Student: The target is a cold shock protein from Rubellimicrobium: MAQKVVCYVIESLDNGPAFAVRQDNDQQVYIPKAQAEELNLVEFDEVEAIIVANTIQPDKTPWFAIKTRRLAGAT

The starting minibinder has 74 residues: QSAAERRLERLARRRAPAVSVDAAFELFHAYREWLRTRSSSAKRRFRRIFRRLLRRYTFRAFRKFLRVVRAVLQ

Here is the predicted structure of the unmutated complex.
């Protein structure tokens, strides 16, 4: 059950994953390290993510991003 | 000062009154500097400011504030 959502990053770890929140609610999305590093994510970046339910630590972060792309920021 | 700053102040006061206008300007300018330069120092400064504000306010208040800043940045 995959969904496409727009999120903004609220935490970016050095050499680690990023965490975002869905713009349609305040639920948290886990963005794996590989995606976060590839995109050079920083807090407040706006992304579009394909998310599925996170079965590992769902109480903290109910969603897991299987694919992420950066949306164009302000010019 | 600028049109964007005047709009930010106006929207922050209306839509996110729990968050100060000074905080709104600080985050807005730090993020724009990161976007302009993509430098490591600008990234670190922005991240420090963002984390500080995230700790200062309730998540609900901070989320409203982020929506205002994003709207102005467009």
């Amino acid at each position: 059950m995959a969904q496409k959502v727009v999120c903004y990053v609220i935490e970016s770890l050095d050499n680690g994953p990023a965490f975002a929140v869905r713009q349609d609610n305040d639920q948290q999305v886990y963005i794996p390290k590989a995606q976060a590093e590839e995109l050079n994510l920083v807090e407040f970046d706006e992304v579009e993510a394909i998310i599925v339910a996170n079965t590992i630590q769902p109480d903290k972060t109910p969603w897991f991003a299987i694919k992420t792309r950066r949306l164009a920021g302000a010019t | 000062q600028s049109a964007a700053e005047r709009r930010l102040e106006r929207l922050a006061r209306r839509r996110a009154p729990a968050v100060s206008v000074d905080a709104a300007f600080e985050l807005f300018h730090a993020y724009r500097e990161w976007l302009r330069t993509r430098s490591s120092s600008a990234k670190r400064r922005f991240r420090r400011i963002f984390r500080r504000l995230l700790r200062r306010y309730t998540f609900r208040a901070f989320r409203k504030f982020l929506r205002v800043v994003r709207a102005v940045l467009q």

Where does it sit?

Tutor: Its helices cover the target's Val42, Glu43 and Phe44, reaching Ile10, Val21 and Asp26. All structures and outcomes here are computed, not measured.

Student: What if the binder has arginine in place of Tyr31, lysine in place of Arg47, isoleucine in place of Val69 and glutamine in place of Arg70? Arg47 touches target Ser12, Asp14, Val42 and Glu43; the others touch Phe44.

Tutor: This variant ranks far better and becomes the best design so far. Arg31 pairs with target Asp45 and hydrogen-bonds to Glu43's backbone, while Lys47 adds a bond to Ser12's side chain. Arg31, Ile69 and Gln70 rest against Phe44. Positive charge at 31 plausibly suits this acidic patch, but the replacements are judged together.

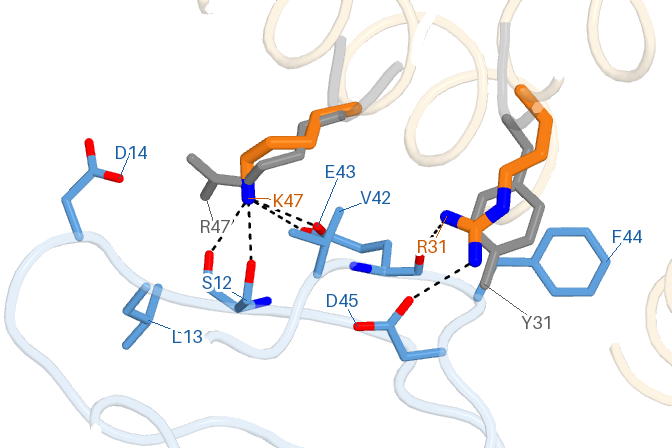
Lysine in place of Arg47 and arginine in place of Tyr31 (old gray, new orange), with target Ser12, Glu43, Phe44 and Asp45 (blue). The close-ups each come from a single predicted structure, whose polar contacts are dashed; the description keeps to bonds found in a majority of the models.

Student: And histidine in place of Arg60, which grazes target Asp26?

Tutor: The predicted effect is strongly negative. His60 makes no lasting contact, and binder Phe46 leaves target Val42. Losing positive charge near Asp26 may matter.

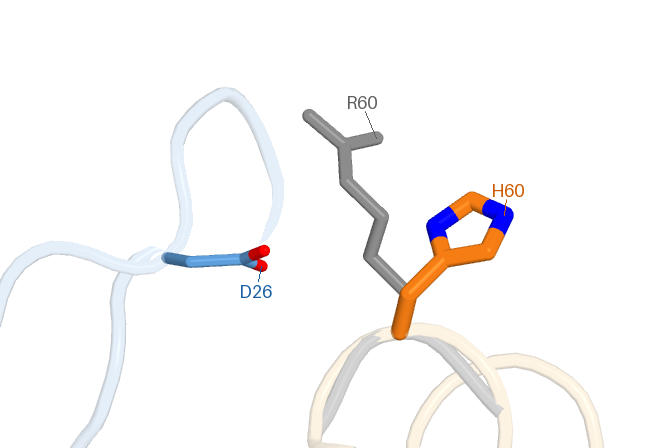
Histidine in place of Arg60, with target Asp26.

Student: Glycine in place of Arg38, a loop residue brushing target Thr75?

Tutor: It ranks far worse. That touch disappears, as does binder Phe46's with target Val42. Lost charge or a floppier loop could contribute.

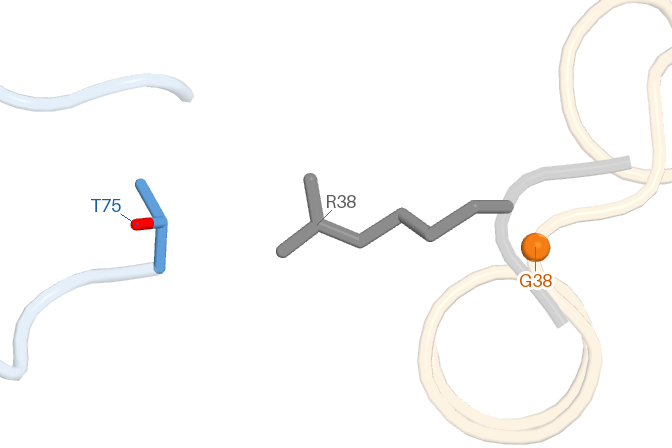
Glycine in place of Arg38, with target Thr75.

Student: What about aspartate in place of Glu26, in helix 2 and off the interface?

Tutor: The ranking is essentially unchanged, so glutamate stays. The aspartate keeps the charge and also lacks a target partner, which probably explains it.

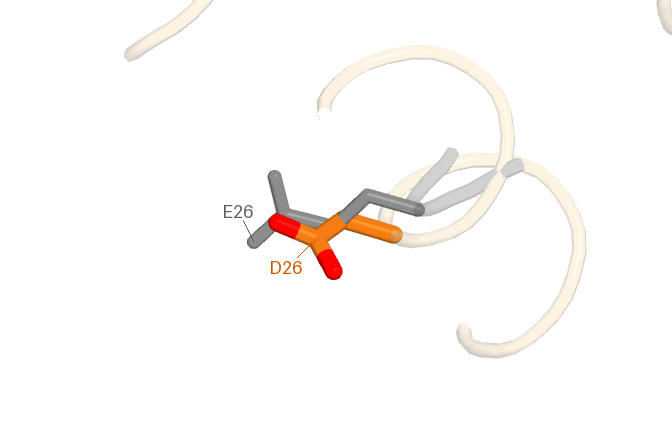
Aspartate in place of Glu26, with no target residue nearby.

Student: Arginine back in place of Lys47, which bonds to target Ser12 and Glu43?

Tutor: That is predicted to weaken binding. Arginine regains target Asp14 and Val42 but loses Ser12's side chain, suggesting that lysine fits this spot more closely.

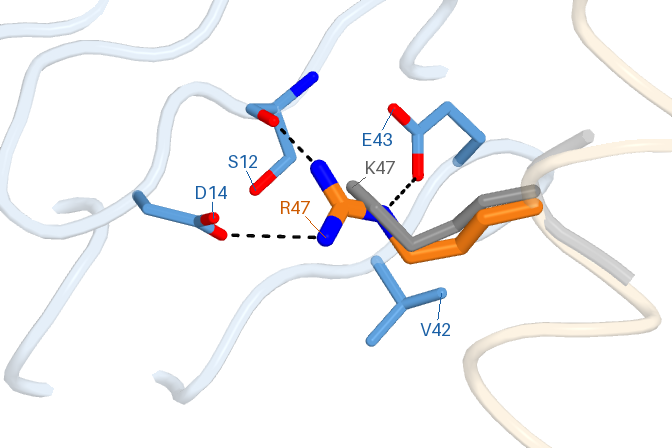
Arginine in place of Lys47, with target Ser12, Asp14, Val42 and Glu43.

Student: Valine in place of Phe50, which lies against target Ile10, Glu43 and Phe44?

Tutor: The modelled interface deteriorates sharply, and the binder cannot be placed reliably. Valine is probably too short to span that patch from helix 3.

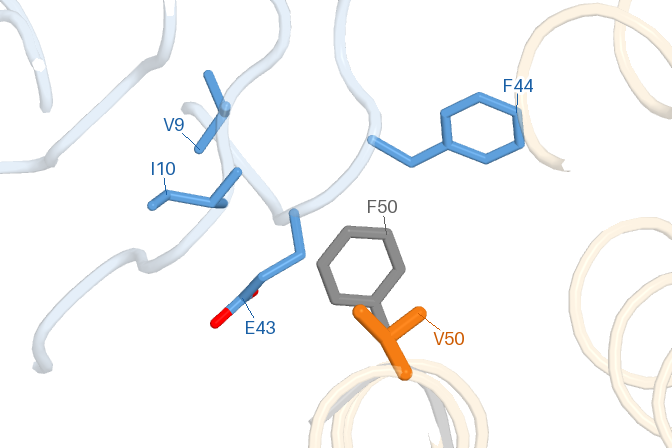
Valine in place of Phe50, overlaid on the earlier pose, with target Ile10, Glu43 and Phe44.

Student: Alanine in place of Arg63, which pairs with target Asp26 and bonds to Gln23's backbone?

Tutor: It ranks worse. Alanine only skims Asp26. Binder Arg67 takes over the salt bridge, apparently without making up the loss.

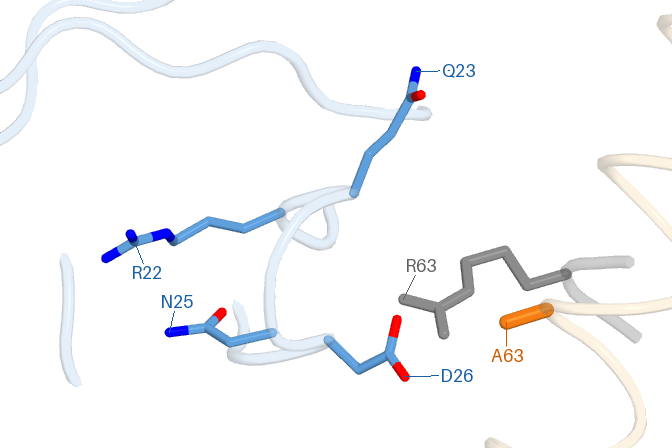
Alanine in place of Arg63, with target Gln23 and Asp26.

Student: Consider tyrosine in place of both Phe46 and Arg60, leucine in place of Arg63 and methionine in place of Gln74. Phe46 covers target Val42 through Phe44, both arginines meet Asp26, and Gln74 is free.

Tutor: The predicted effect is strongly negative. Tyr46 bonds to target Glu43's backbone but leaves Phe44, Tyr60 bonds to Asp26, Leu63 meets Tyr8, Val21 and Phe44, and Met74 grazes Thr75. Meanwhile, binder Phe50 loses target Ile10 and Phe44. Lost aromatic packing and Arg63's missing salt bridge may outweigh the gains.

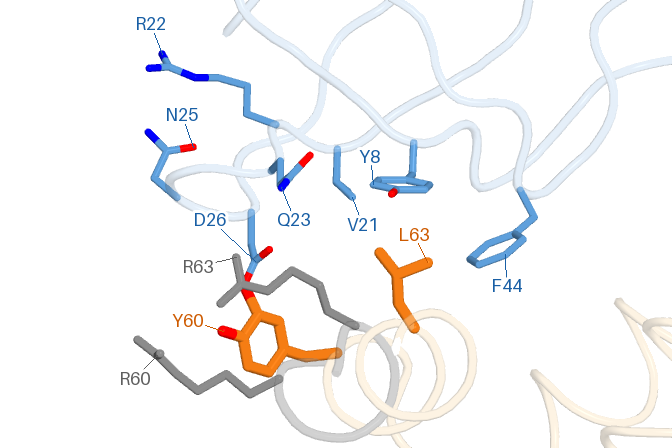
Leucine in place of Arg63 and tyrosine in place of Arg60, with target Tyr8, Val21, Asp26 and Phe44.

Student: Methionine in place of Arg51, tyrosine in place of Leu66 and threonine in place of Ile69? Arg51 has no stable partner; the others touch target Phe44.

Tutor: This ranks far worse, with no dependable placement. A bulky ring and a small polar group may spoil the nonpolar packing around Phe44, though neither is tested alone.

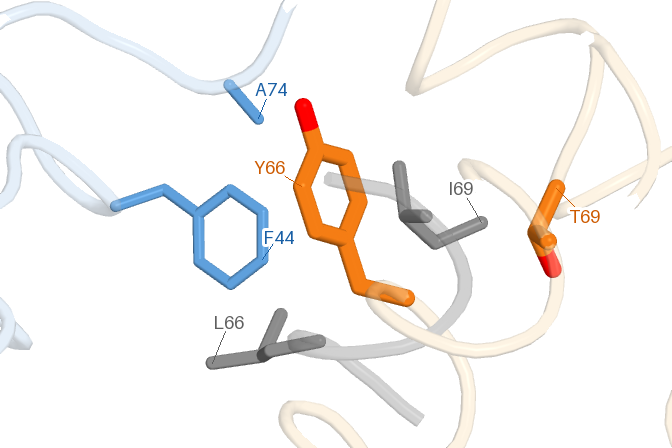
Tyrosine in place of Leu66 and threonine in place of Ile69, with target Phe44 and Ala74.

Student: Valine in place of both Phe50 and Arg63, with leucine in place of Phe59? Phe50 covers the target's Ile10 patch, Arg63 pairs with Asp26, and Phe59 touches Val21 and Asp26.

Tutor: Binding is predicted to weaken greatly. Val50 retains only target Glu43, Leu59 shifts to Gln28, and Val63 meets Val21 without a salt bridge. That echoes the earlier losses from shortening 50 and 63.

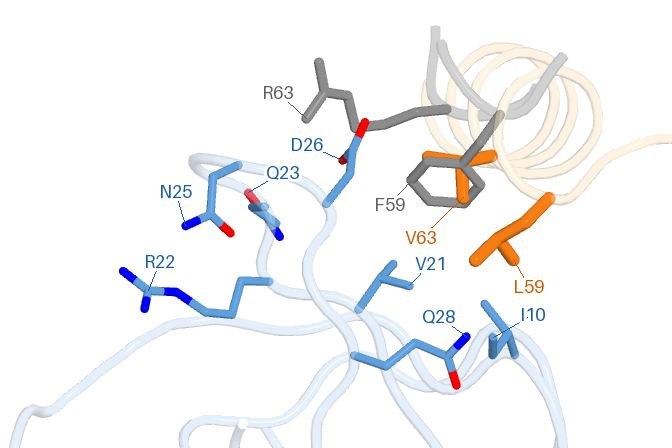
Valine in place of Arg63 and leucine in place of Phe59, with target Val21, Asp26 and Gln28.

Student: Methionine in place of both Gln1 and Phe59, with glutamine in place of Phe46? Gln1 is free, Phe59 meets target Val21 and Asp26, and Phe46 covers Val42 through Phe44.

Tutor: The variant ranks far worse, and its position is uncertain. Polar glutamine may substitute poorly for a ring, but this combination cannot single out a cause.

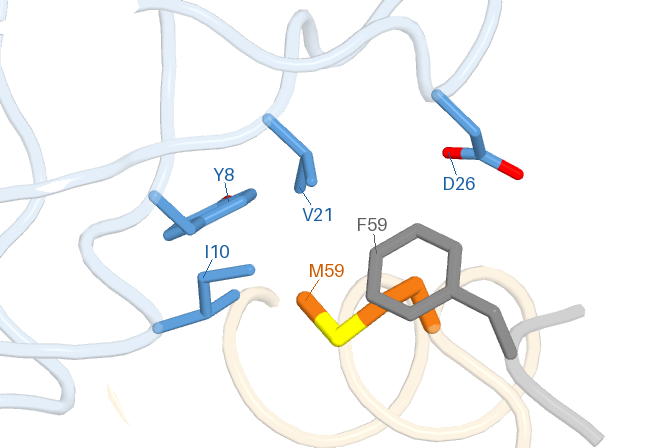
Methionine in place of Phe59, with target Val21 and Asp26.

Student: And just valine in place of Phe46, over that same target stretch?

Tutor: The modelled interface deteriorates greatly. Val46 reaches only target Val42, and binder Arg31 loses its bond to Glu43's backbone. The ring seems to support neighboring contacts as well as its own.

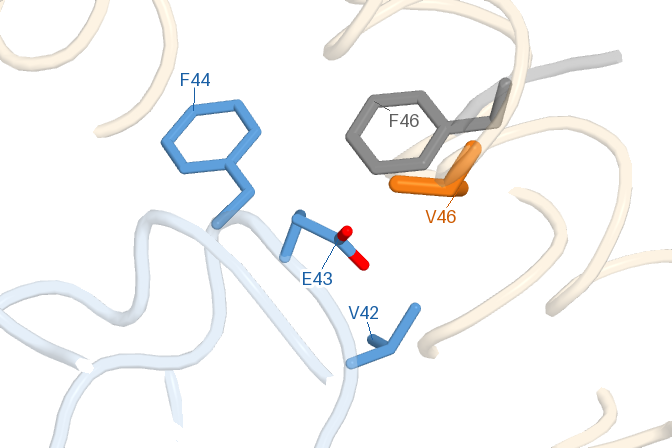
Valine in place of Phe46, with target Val42, Glu43 and Phe44.

Student: Glutamate in place of both Arg31 and Arg67, with tyrosine in place of the unengaged Arg51? Arg31 pairs with target Asp45; Arg67 brushes Tyr8 and Gln23.

Tutor: The predicted effect is strongly negative, leaving no trustworthy arrangement. The added negative charges may be repelled by this acidic site.

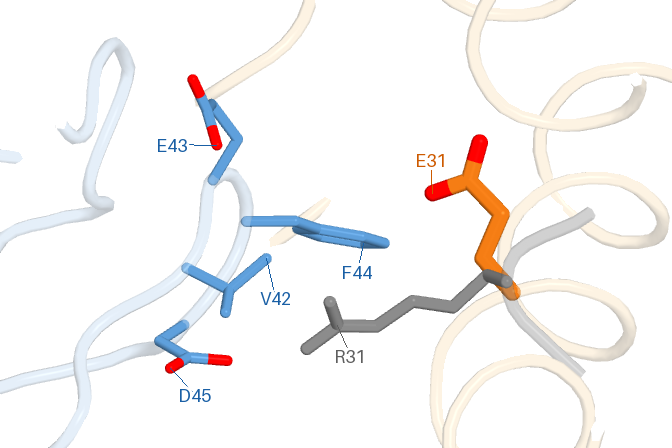
Glutamate in place of Arg31, overlaid on the earlier pose, with target Glu43, Phe44 and Asp45.

Student: Methionine in place of Arg31, glycine in place of Phe50, lysine in place of Arg63 and valine in place of Ile69? The arginines pair with target Asp45 and Asp26; the others touch Phe44.

Tutor: Binding is predicted to weaken sharply, with no reliable pose. Glycine removes the ring and may loosen helix 3, though the other replacements could contribute.

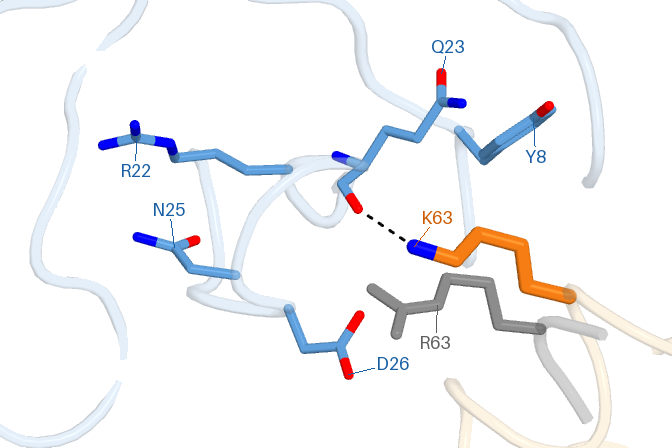
Lysine in place of Arg63, with target Gln23 and Asp26.

Student: Tyrosine in place of Phe46, isoleucine in place of Leu66 and valine in place of Ile69, all touching target Phe44?

Tutor: The modelled interface deteriorates severely, and the placement is doubtful. These changes are conservative, so the packing around Phe44 may be sensitive to shape.

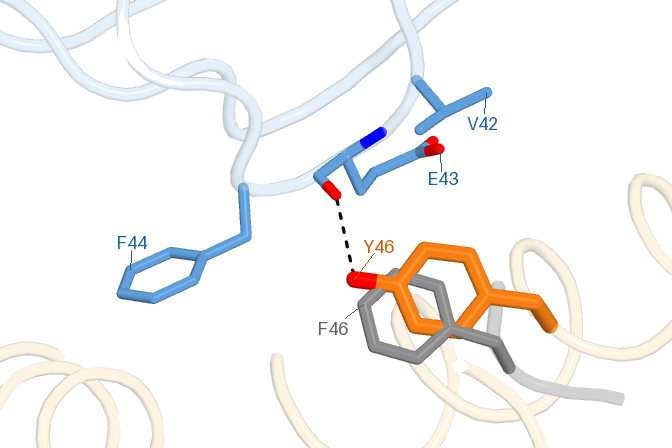
Tyrosine in place of Phe46, with target Val42, Glu43 and Phe44.

Student: Tryptophan in place of both Arg31 and Leu54, with methionine in place of Leu66? Arg31 contacts target Glu43 through Asp45, Leu54 grazes Ile10, and Leu66 touches Phe44.

Tutor: It ranks far worse and finds no convincing fit. Crowding by the large rings and loss of the Asp45 salt bridge are both plausible reasons.

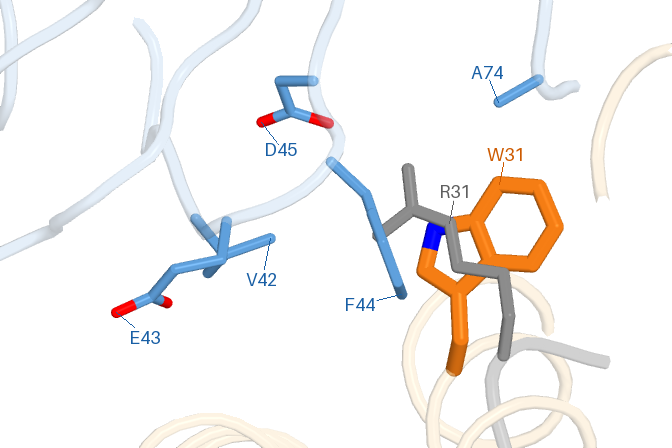
Tryptophan in place of Arg31, with target Glu43, Phe44 and Asp45.

Student: Methionine in place of Gln1, histidine in place of Arg51 and threonine in place of Arg67? The first two lack steady partners; Arg67 skims target Tyr8 and Gln23.

Tutor: The predicted effect is positive, making this the best design so far. His51 lies against target Glu11 and hydrogen-bonds to Glu43, Thr67 brushes Tyr8, and Met1 stays free. Histidine's new contacts may explain the gain, but it is not tested alone.

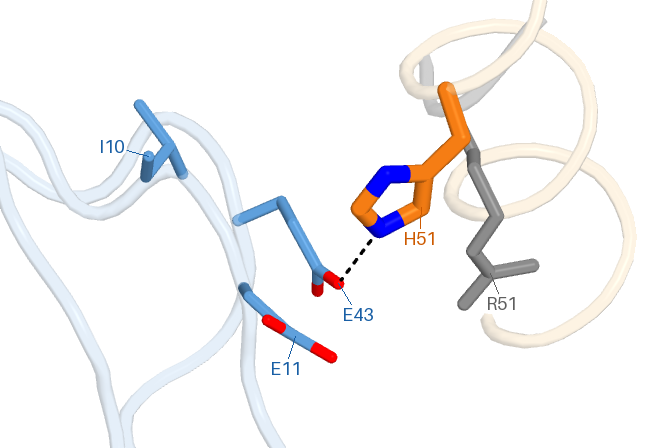
Histidine in place of Arg51, with target Ile10, Glu11 and Glu43.

Student: On that design, just methionine in place of Phe59, which meets target Val21 and Asp26 from helix 4?

Tutor: It is predicted to strengthen binding and is kept. Met59 retains both contacts, while binder Arg63 settles against target Gln23 and binder Gln70 bonds to target Glu46. A flexible side chain may let the helix seat better, hinting that Gln46 was the trouble in the earlier Met59 variant.

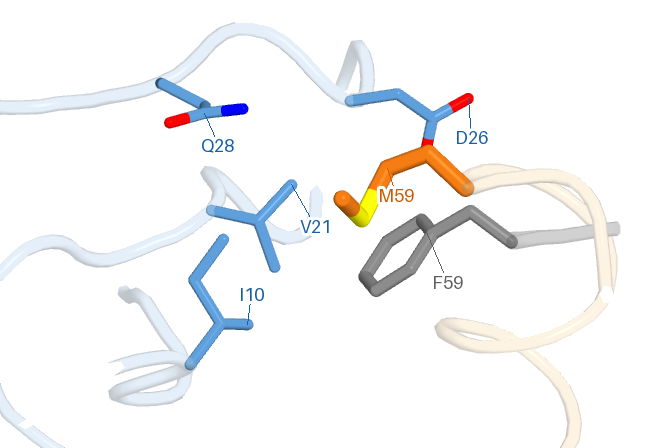
Methionine in place of Phe59, with target Ile10, Val21, Asp26 and Gln28.

Student: Which design comes out best overall?

Tutor: That last variant, which ranks far better than the start and has a confidently predicted interface. It carries Met1, Arg31, Lys47, His51, Met59, Thr67, Ile69 and Gln70: MSAAERRLERLARRRAPAVSVDAAFELFHARREWLRTRSSSAKRRFKRIFHRLLRRYTMRAFRKFLTVIQAVLQ

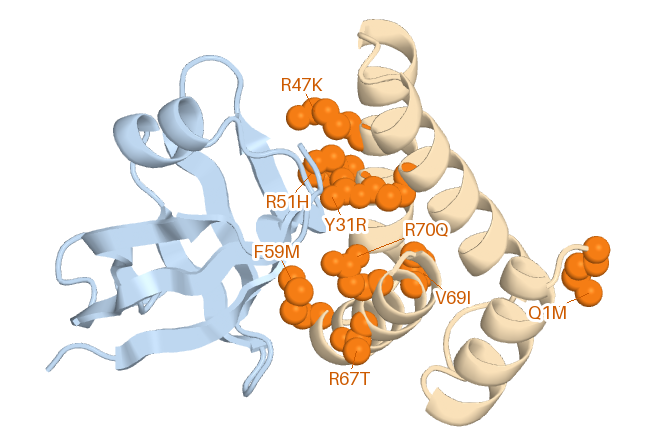
The final complex, target pale blue and binder pale orange, with side chains that differ from the start as orange spheres.

Student: What does this target want from a binder?

Tutor: The predictions favor nonpolar packing around target Phe44, from phenylalanines at binder positions 46 and 50 plus Leu66 and Ile69, with methionine at 59 against target Val21. Around that, they favor basic or hydrogen-bonding partners for the target's acids: Arg31 for Asp45, Lys47 and His51 for Glu43, and Arg60 and Arg63 for Asp26. They disfavor shrinking the rings at 46 and 50, removing the arginines at 38, 60 or 63, and probably placing negative charge against this site.